Student: What is the target, and where does the binder sit on it?

Tutor: It is an archaeal mRNA interferase toxin of the RelE/StbE family, from a type II toxin-antitoxin system. The binder, a nanobody, is modelled against a site formed by a loop, nearby strands and the toxin's helical C-terminal end.

Student: The target sequence is: MSFKILLHPKAKEFLEKVDNESKRRFKNKIKELTHHPNKGKRLKYSNFWSLRVGDYRVIYEIDEEKKRVIILFIGHRKSVYDDFSKLF

The starting nanobody is: QVQLVESGGGLVQAGGSLRLSCAASGSISRFFIMGWYRQAPGKQREVVATSVGDDNISYADSVKGRFTISRDNDKNTVDLQMNNLKPEDTADYYCRAVKAKSIRDNPPYWGQGTQVTVSS

In silico complex, binder last:
């Protein structure tokens, strides 16, 4: 049971700004969702999920029908949810 | 048809407290995001407090430690307890709610606002 990882432009933009060591750490952690898409915490009253990477959070969706995980947004735990809420 | 109605605003002396309440009508389902914004005369609207799901609460730095957001998801209400009020907190306060199950096609709902005036 394997899911394909897709990056939303906002998440891709974040990864392009960080140094290579941090980028590898994020990518390794996100890759875990390939086989364990429910590894993060589901955000109540939504179909969004949050995966912890140190002090950062990776917000994503799971498309069960198409076997895809869409990485939507990445940010620091202190601001990520507020910043994500502004996209609505 | 969803409507958000704020209440609890008014005139209070500096150092005092107010509790704002926002009730959502016309919706059975829970909101993903509920929050409070404010707009002072001549300024842009700013976020005061946001609750994303139940567990992810954020506050503006200017209100942290003084204001507390809380939700009652059974009643579809969100409250803002405002303590140790300062003249700088004077503004129109607006409730905001979002029913997002995915990122697309979920515009926010806004209340009409309630005025808070803090006198020195």
């Amino acid at each position: 049971m394997s899911f394909k990882i897709l990056l939303h432009p906002k998440a891709k933009e974040f990864l392009e700004k960080v140094d290579n060591e941090s980028k590898r750490r994020f990518k390794n952690k996100i890759k875990e969702l390939t086989h364990h898409p429910n590894k993060g915490k589901r955000l109540k009253y939504s179909n969004f999920w949050s995966l912890r990477v140190g002090d950062y959070r990776v917000i994503y969706e799971i498309d069960e029908e198409k076997k895809r995980v869409i990485i939507l947004f990445i940010g620091h735990r202190k601001s990520v949810y507020d910043d994500f809420s502004k996209l609505f | 048809q969803v409507q958000l109605v704020e209440s609890g605003g008014g005139l209070v002396q500096a150092g005092g407290s107010l509790r704002l309440s926002c009730a959502a009508s016309g919706s059975i389902s829970r909101f993903f995001i509920m929050g409070w914004y404010r707009q002072a005369p001549g300024k842009q609207r700013e976020v005061v407090a946001t609750s994303v799901g139940d567990d992810n609460i954020s506050y503006a730095d200017s209100v942290k430690g003084r204001f507390t957001i809380s939700r009652d998801n059974d009643k579809n209400t969100v409250d803002l307890q405002m303590n140790n009020l300062k003249p700088e907190d004077t503004a129109d306060y607006y409730c905001r709610a979002v029913k997002a199950k995915s990122i697309r096609d979920n515009p926010p709902y806004w209340g009409q606002g309630t005025q808070v005036t803090v006198s020195s």

How are the candidates judged?

Tutor: All structures and outcomes here are computed, with no laboratory measurement behind them. Each candidate is compared with the reference, the best design so far. Numbering runs sequentially along each chain and follows no antibody scheme.

Student: We begin with isoleucine 33 to leucine in the binder's CDR1 and glycine 53 to arginine in CDR2. Ile33 rests against the target's Ser85 and Phe88, while Gly53 grazes its Lys44 and Tyr45. Does the pair cost us any predicted binding?

Tutor: Yes, a great deal. No reliable bound arrangement emerges, so there are no new contacts to interpret, and neither substitution can be singled out.

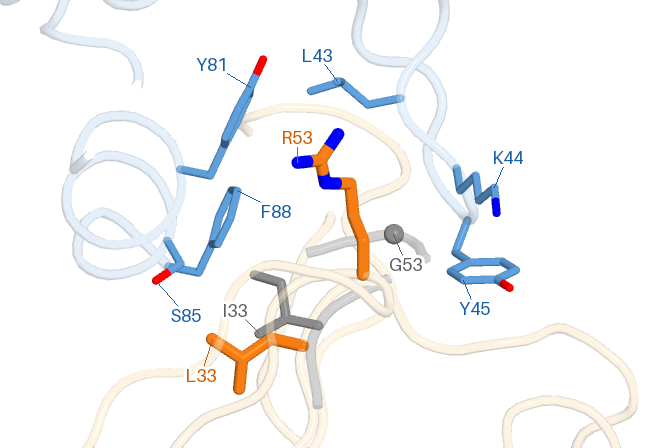
Glycine 53 to arginine and isoleucine 33 to leucine near the target's Lys44, Tyr45, Ser85 and Phe88, with old side chains gray, new ones orange and target residues blue. Throughout, dashed lines are the polar contacts of just the one model drawn; the text counts only contacts that most of the models share.

Student: In CDR3, Ser102 brushes the target's Phe48, Glu61 and Phe88, and Ile103 lies against its Phe48, Phe84, Leu87 and Phe88. Describe the change in predicted affinity from serine 102 to asparagine with isoleucine 103 to threonine.

Tutor: It holds about steady, and the reference stays. Asn102 finds no lasting partner, and Thr103 keeps only Phe48. The contacts don't explain why losing that hydrophobic packing costs so little.

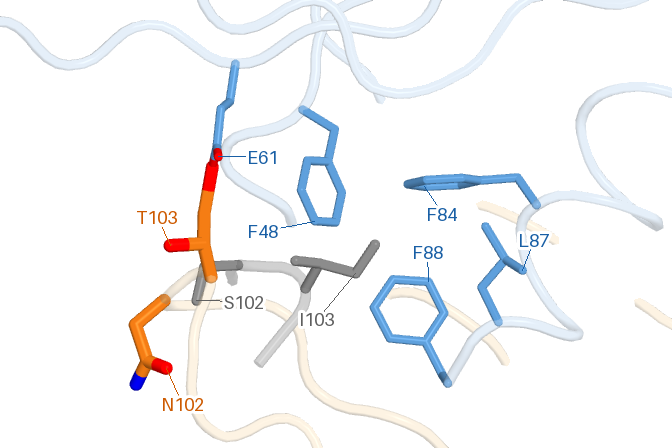
Isoleucine 103 to threonine and serine 102 to asparagine, with the target's Phe48, Glu61, Phe84, Leu87 and Phe88.

Student: Asn106 in CDR3 only skims the target's Phe88. What is the predicted consequence of asparagine 106 to serine?

Tutor: Improvement, and this becomes the reference. Ser106 settles against Phe88, perhaps because a smaller side chain fits better beside the ring. The binder's Arg71 also gains the target's Tyr45, although Ala100 leaves Phe88 and Lys101 loses its backbone hydrogen bond to the target's Asn47.

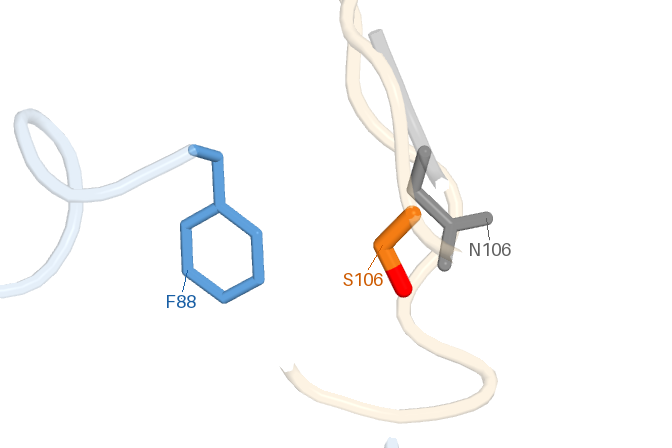
Asparagine 106 to serine beside the target's Phe88.

Student: How would isoleucine 33 to leucine with valine 52 to phenylalanine change the interaction? Ile33 meets the target's Ser85 and Phe88, and Val52 in CDR2 leans on its Tyr81.

Tutor: It is predicted to weaken it greatly. The complex again has no trustworthy arrangement. Both such candidates contain Leu33, but each has another substitution that could be responsible.

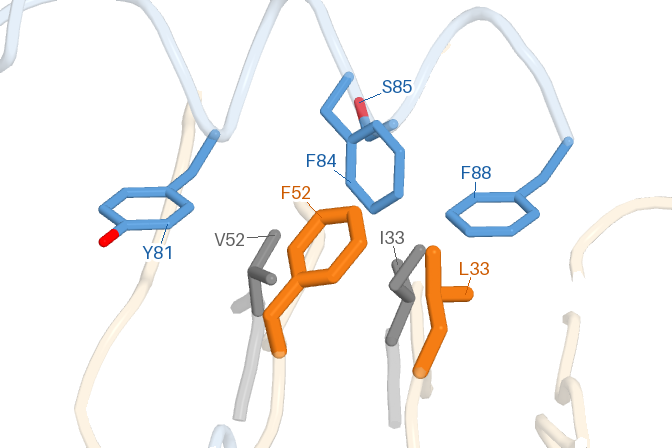
Valine 52 to phenylalanine and isoleucine 33 to leucine, with the target's Tyr81, Phe84, Ser85 and Phe88.

Student: Pro108 in CDR3 touches the target's Phe88. Does proline 108 to serine cost us binding?

Tutor: No, it gains predicted binding and joins Ser106 in the reference. Ser108 has no stable target contact, but Lys101 recovers its bond to the target's Asn47, and Ile103 now touches the target's Glu61 and hydrogen bonds to it through the backbone. Removing the rigid proline may let the loop settle better.

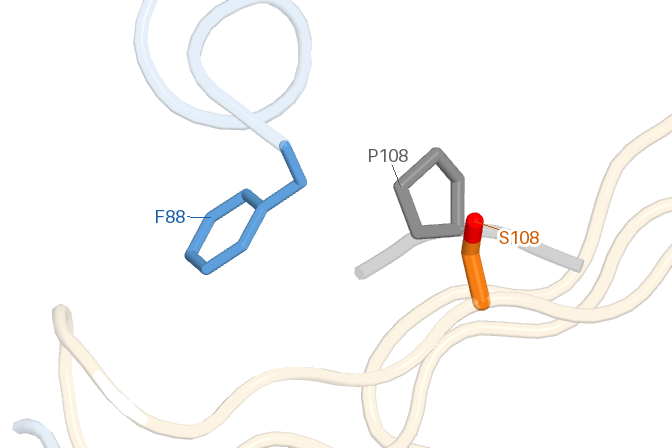
Proline 108 to serine near the target's Phe88.

Student: Arg30 in CDR1 lies on the target's Tyr45, and Gly53 grazes its Lys44 and Tyr45. What happens to predicted affinity with arginine 30 to tryptophan and glycine 53 to leucine?

Tutor: It falls sharply. Trp30 hardly reaches Tyr45. Leu53 meets the target's Leu43, Lys44 and Tyr81, which lose their packing with the binder's Phe32, Asp54 and Val52, respectively. Leucine may be displacing its neighbours, though tryptophan could share the blame.

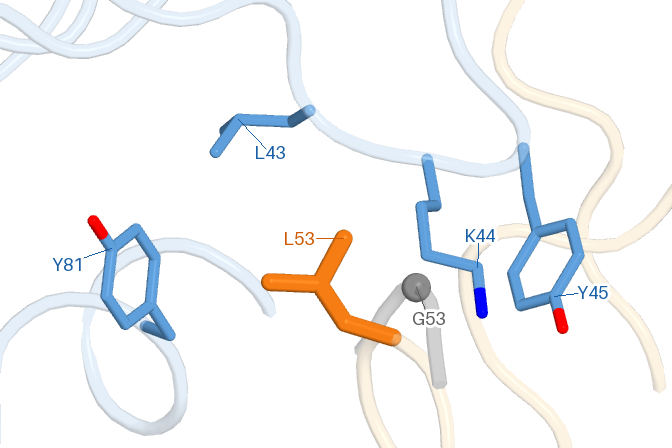
Glycine 53 to leucine among the target's Leu43, Lys44, Tyr45 and Tyr81.

Student: Take valine 52 to tyrosine alone, where valine rests on the target's Tyr81. A verdict on the predicted effect?

Tutor: Decline, and a large one. Tyr52 keeps that packing and adds hydrogen bonds to the target's Tyr81 and Asp82. However, the binder's Asp54 loses its salt bridge to Lys44 and hydrogen bond to Tyr45, and Phe32 loses the target's Phe84. A large ring here probably shifts the binder off better contacts.

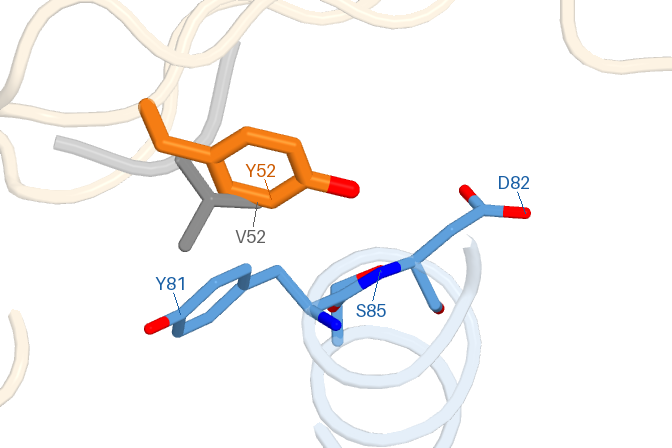
Valine 52 to tyrosine, with the target's Tyr81, Asp82 and Ser85.

Student: Ala100 in CDR3 now sits against the target's Phe48. How would alanine 100 to phenylalanine change the interaction?

Tutor: It would be expected to weaken it. The ring reaches the target's Ser46 and Asn47 as well as Phe48, but the hydrogen bonds from the binder's Lys101 to Asn47 and Asp54 to Tyr45 disappear. The extra bulk may disturb the fit along this target loop.

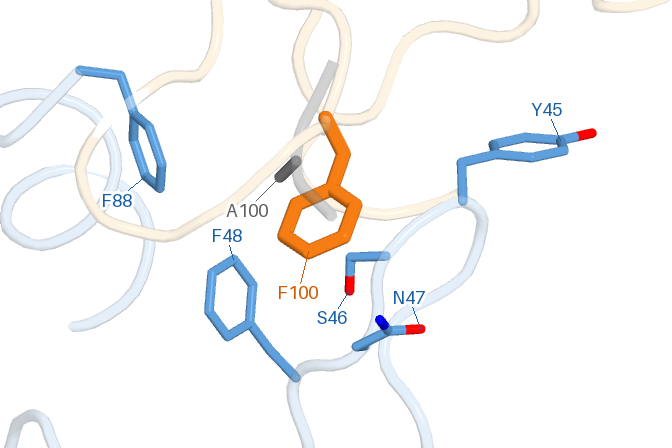
Alanine 100 to phenylalanine beside the target's Ser46, Asn47 and Phe48.

Student: Does isoleucine 33 to leucine cost us anything by itself, given isoleucine's contacts with the target's Ser85 and Phe88?

Tutor: Yes, predicted binding is lost. Leu33 just brushes Ser85 and misses Phe88, and the binder's Arg96 moves its hydrogen bond from the backbone of Phe88 to that of Ser85. The two side chains are the same size, so isoleucine's branching close to the backbone probably matters.

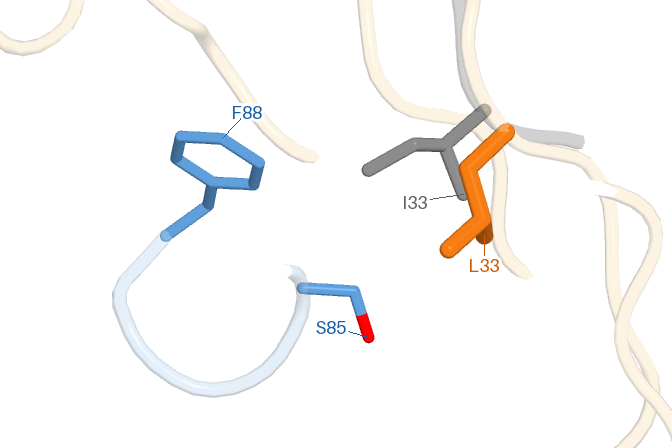
Isoleucine 33 to leucine by the target's Ser85 and Phe88.

Student: Ile103 now contacts the target's Phe48, Glu61, Leu72, Phe84 and Phe88, with a backbone hydrogen bond to Glu61. Describe the change in predicted affinity from isoleucine 103 to valine.

Tutor: It falls. Val103 retains only Phe48 and Leu72, so it seems too short to span this hydrophobic patch. The similarly small threonine was tolerated, but alongside another substitution and before the loop reached Glu61 and Leu72.

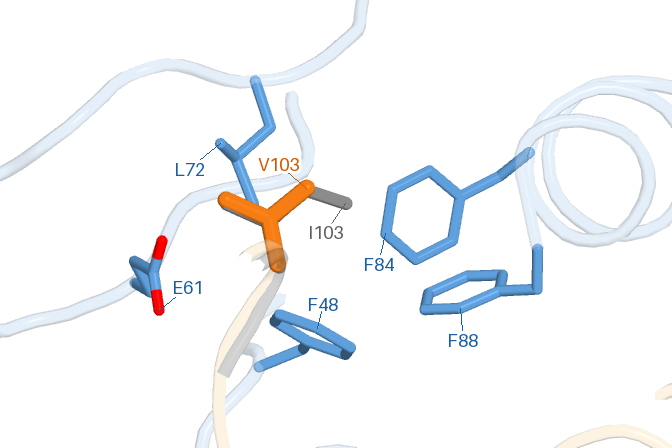
Isoleucine 103 to valine, with the target's Phe48, Glu61, Leu72, Phe84 and Phe88.

Student: Phe32 in CDR1 nestles among the target's Leu43, Ser46, Phe48, Phe84 and Phe88, and Arg96 in CDR3 hydrogen bonds to the Phe88 backbone. What is predicted for phenylalanine 32 to isoleucine with arginine 96 to tyrosine?

Tutor: Decline. It is a steep one: Ile32 loses Phe84 and Phe88, Tyr96 makes no lasting contact, and the binder's Ile103 slips off Glu61 and Phe84. Both substitutions loosen the modelled hold on the target's C-terminal end, so either could account for it.

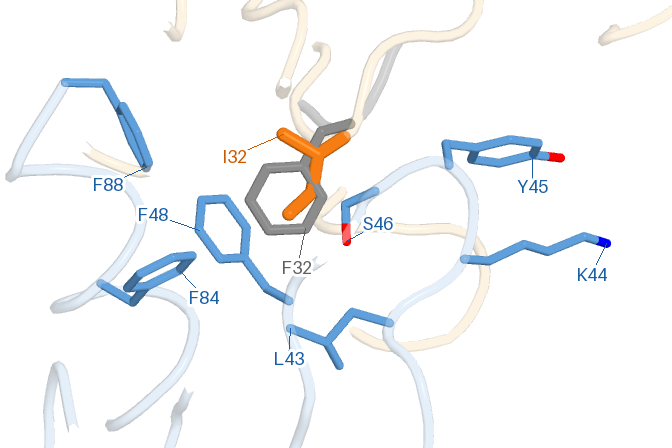
Phenylalanine 32 to isoleucine among the target's Leu43, Ser46, Phe48, Phe84 and Phe88.

Student: How would isoleucine 33 to leucine with serine 102 to aspartate change things? Ile33 lies on the target's Ser85 and Phe88, and Ser102 lightly touches its Phe48 and Glu61.

Tutor: The predicted interaction weakens greatly. Leu33 only skims the target's Tyr81 and Ser85, while Asp102 keeps serine's faint contacts. The drop exceeds that for Leu33 alone, so aspartate seems to add harm, possibly by repelling the negatively charged Glu61.

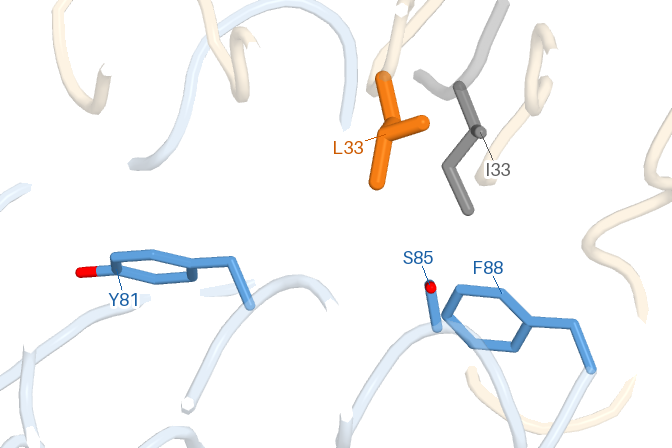
Isoleucine 33 to leucine, with the target's Tyr81, Ser85 and Phe88.

Student: Lys99 in CDR3 has no regular partner, while Ile103 covers the target's Phe48, Leu72, Phe84 and Phe88 and bonds to Glu61. Is there a cost to lysine 99 to leucine with isoleucine 103 to phenylalanine?

Tutor: No, predicted binding improves, and both enter the reference. Phe103 keeps the backbone bond and that hydrophobic packing, and extends to the target's His8 and Leu87. Leu99 makes no steady contact. The ring filling the patch is the likelier cause, though the pairing prevents a firm attribution.

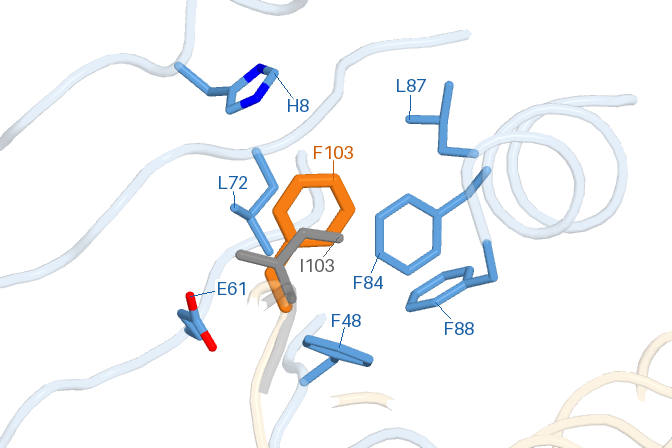
Isoleucine 103 to phenylalanine among the target's His8, Phe48, Glu61, Leu72, Phe84, Leu87 and Phe88.

Student: Asn56 in CDR2 rests on the target's Tyr81. What does asparagine 56 to glycine do to predicted affinity?

Tutor: It stays about level, so the reference keeps asparagine. Gly56 loses the contact and the binder's Asp54 lets go of Tyr45, but its Asp55 picks up Tyr81 and a salt bridge to the target's Lys41. These shifts may cancel out.

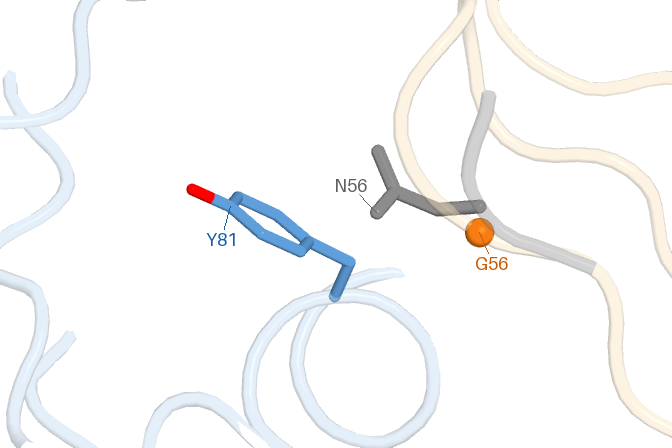
Asparagine 56 to glycine beside the target's Tyr81.

Student: Ile33 touches the target's Ser85 and Phe88, and Ser106 also touches Phe88. A verdict on the prediction for isoleucine 33 to tyrosine with serine 106 to valine?

Tutor: Decline, by a wide margin. Val106 still meets Phe88, but Tyr33 keeps only Ser85, and the binder's Ser58 loses a hydrogen bond to the target's Asp82. I suspect the tyrosine, since leucine also lost Phe88, but valine isn't cleared.

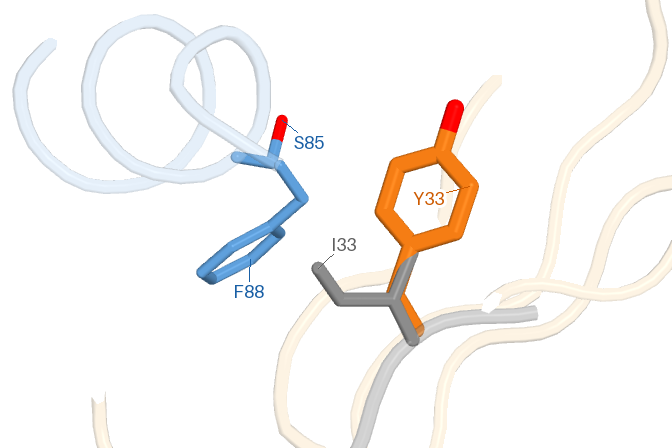
Isoleucine 33 to tyrosine near the target's Ser85 and Phe88.

Student: How would isoleucine 33 to histidine alone affect the interaction at that spot between the target's Ser85 and Phe88?

Tutor: It is predicted to weaken it severely. His33 holds Ser85 but not Phe88. The binder's Ser58 again loses its bond to Asp82, and Phe103 loses the target's Phe48. A flat, polar ring apparently cannot reproduce isoleucine's hydrophobic fit.

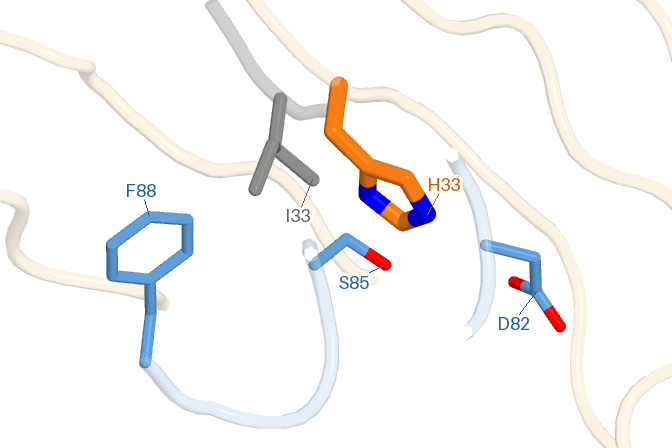
Isoleucine 33 to histidine, with the target's Asp82, Ser85 and Phe88.

Student: Arg96 hydrogen bonds to the backbone of the target's Phe88. Does arginine 96 to lysine cost us anything?

Tutor: No, predicted binding holds, and the reference is unchanged. Lys96 makes the same bond. Phe88 ends the target chain, and a long, positively charged donor of either kind plausibly suits it.

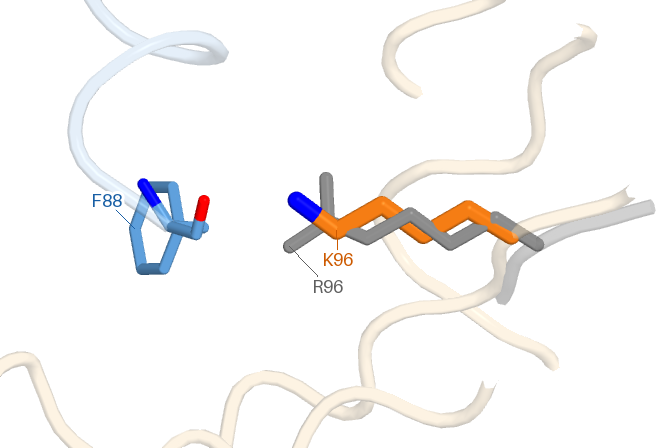
Arginine 96 to lysine beside the target's Phe88.

Student: Phe103 spans the target's His8, Phe48, Leu72, Phe84, Leu87 and Phe88, and its backbone bonds to Glu61. Describe the change in predicted affinity from phenylalanine 103 to valine.

Tutor: It drops heavily. Val103 keeps the Glu61 bond but packs only against Leu72. With Leu99 present on both sides of this comparison, the loss points to the ring's coverage of the patch.

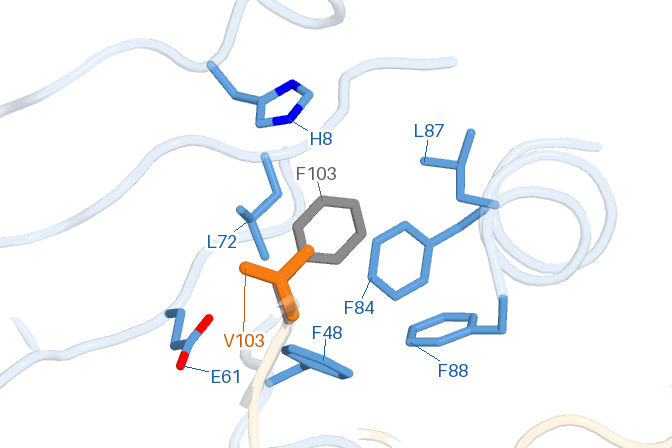
Phenylalanine 103 to valine, with the target's His8, Phe48, Glu61, Leu72, Phe84, Leu87 and Phe88.

Student: Phe32 contacts the target's Leu43, Tyr45, Ser46, Phe48, Phe84 and Phe88. What is predicted for phenylalanine 32 to isoleucine alone?

Tutor: Decline, a large one. Ile32 loses Tyr45, Phe84 and Phe88, and the binder's Arg30 and Asn73 stop packing against Tyr45. Isoleucine is hydrophobic, but seems too small to bridge the target's loop and its C-terminal end.

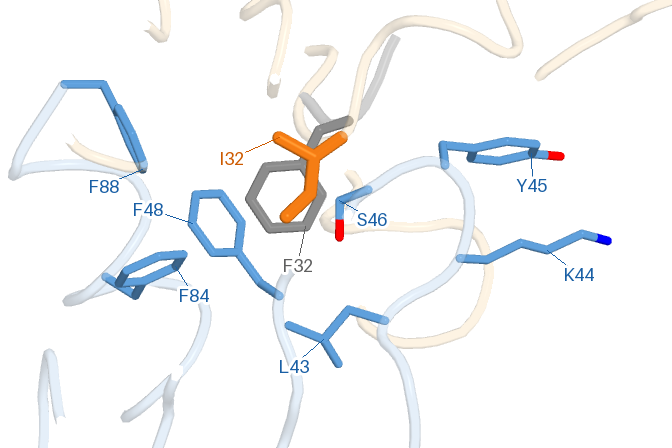
Phenylalanine 32 to isoleucine, with the target's Leu43, Tyr45, Ser46, Phe48, Phe84 and Phe88.

Student: Which design comes out best overall?

Tutor: The one combining asparagine 106 to serine, proline 108 to serine, lysine 99 to leucine and isoleucine 103 to phenylalanine, all in CDR3. It is predicted to bind far better than the start, with a confidently modelled interface.

Its sequence is: QVQLVESGGGLVQAGGSLRLSCAASGSISRFFIMGWYRQAPGKQREVVATSVGDDNISYADSVKGRFTISRDNDKNTVDLQMNNLKPEDTADYYCRAVLAKSFRDSPSYWGQGTQVTVSS

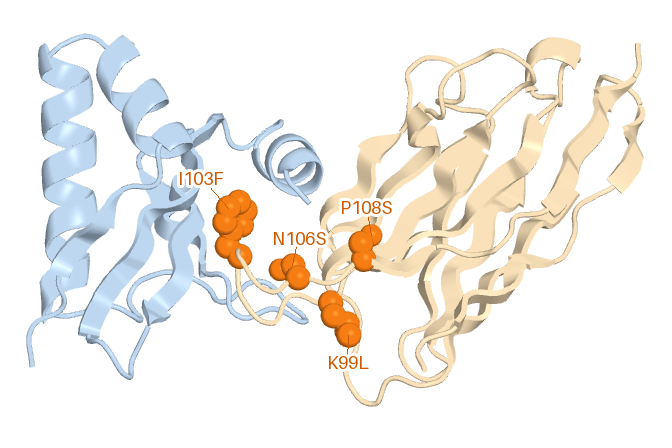
The whole final complex, with the target pale blue, the binder pale orange and the side chains that differ from the start as orange spheres.

Student: So what does this target want from a binder?

Tutor: The predictions favor phenylalanines at binder positions 32 and 103, covering the hydrophobic surface around the target's Phe48, Phe84 and Phe88, and isoleucine at 33 against Ser85 and Phe88. They favor serine at 106 and 108, and accept arginine or lysine at 96 to bond with the Phe88 backbone. Around that core, the best model has the binder's Asp54 bonding to the target's Lys44 and Tyr45, Ser58 to Asp82, and the CDR3 backbone to Asn47 and Glu61.

They disfavor shrinking either phenylalanine, replacing Ile33, or putting large rings at 52 or 100, where new contacts come at the expense of existing hydrogen bonds. Bulk at 53 and a negative charge at 102 also look unfavorable, though both appear only in paired substitutions.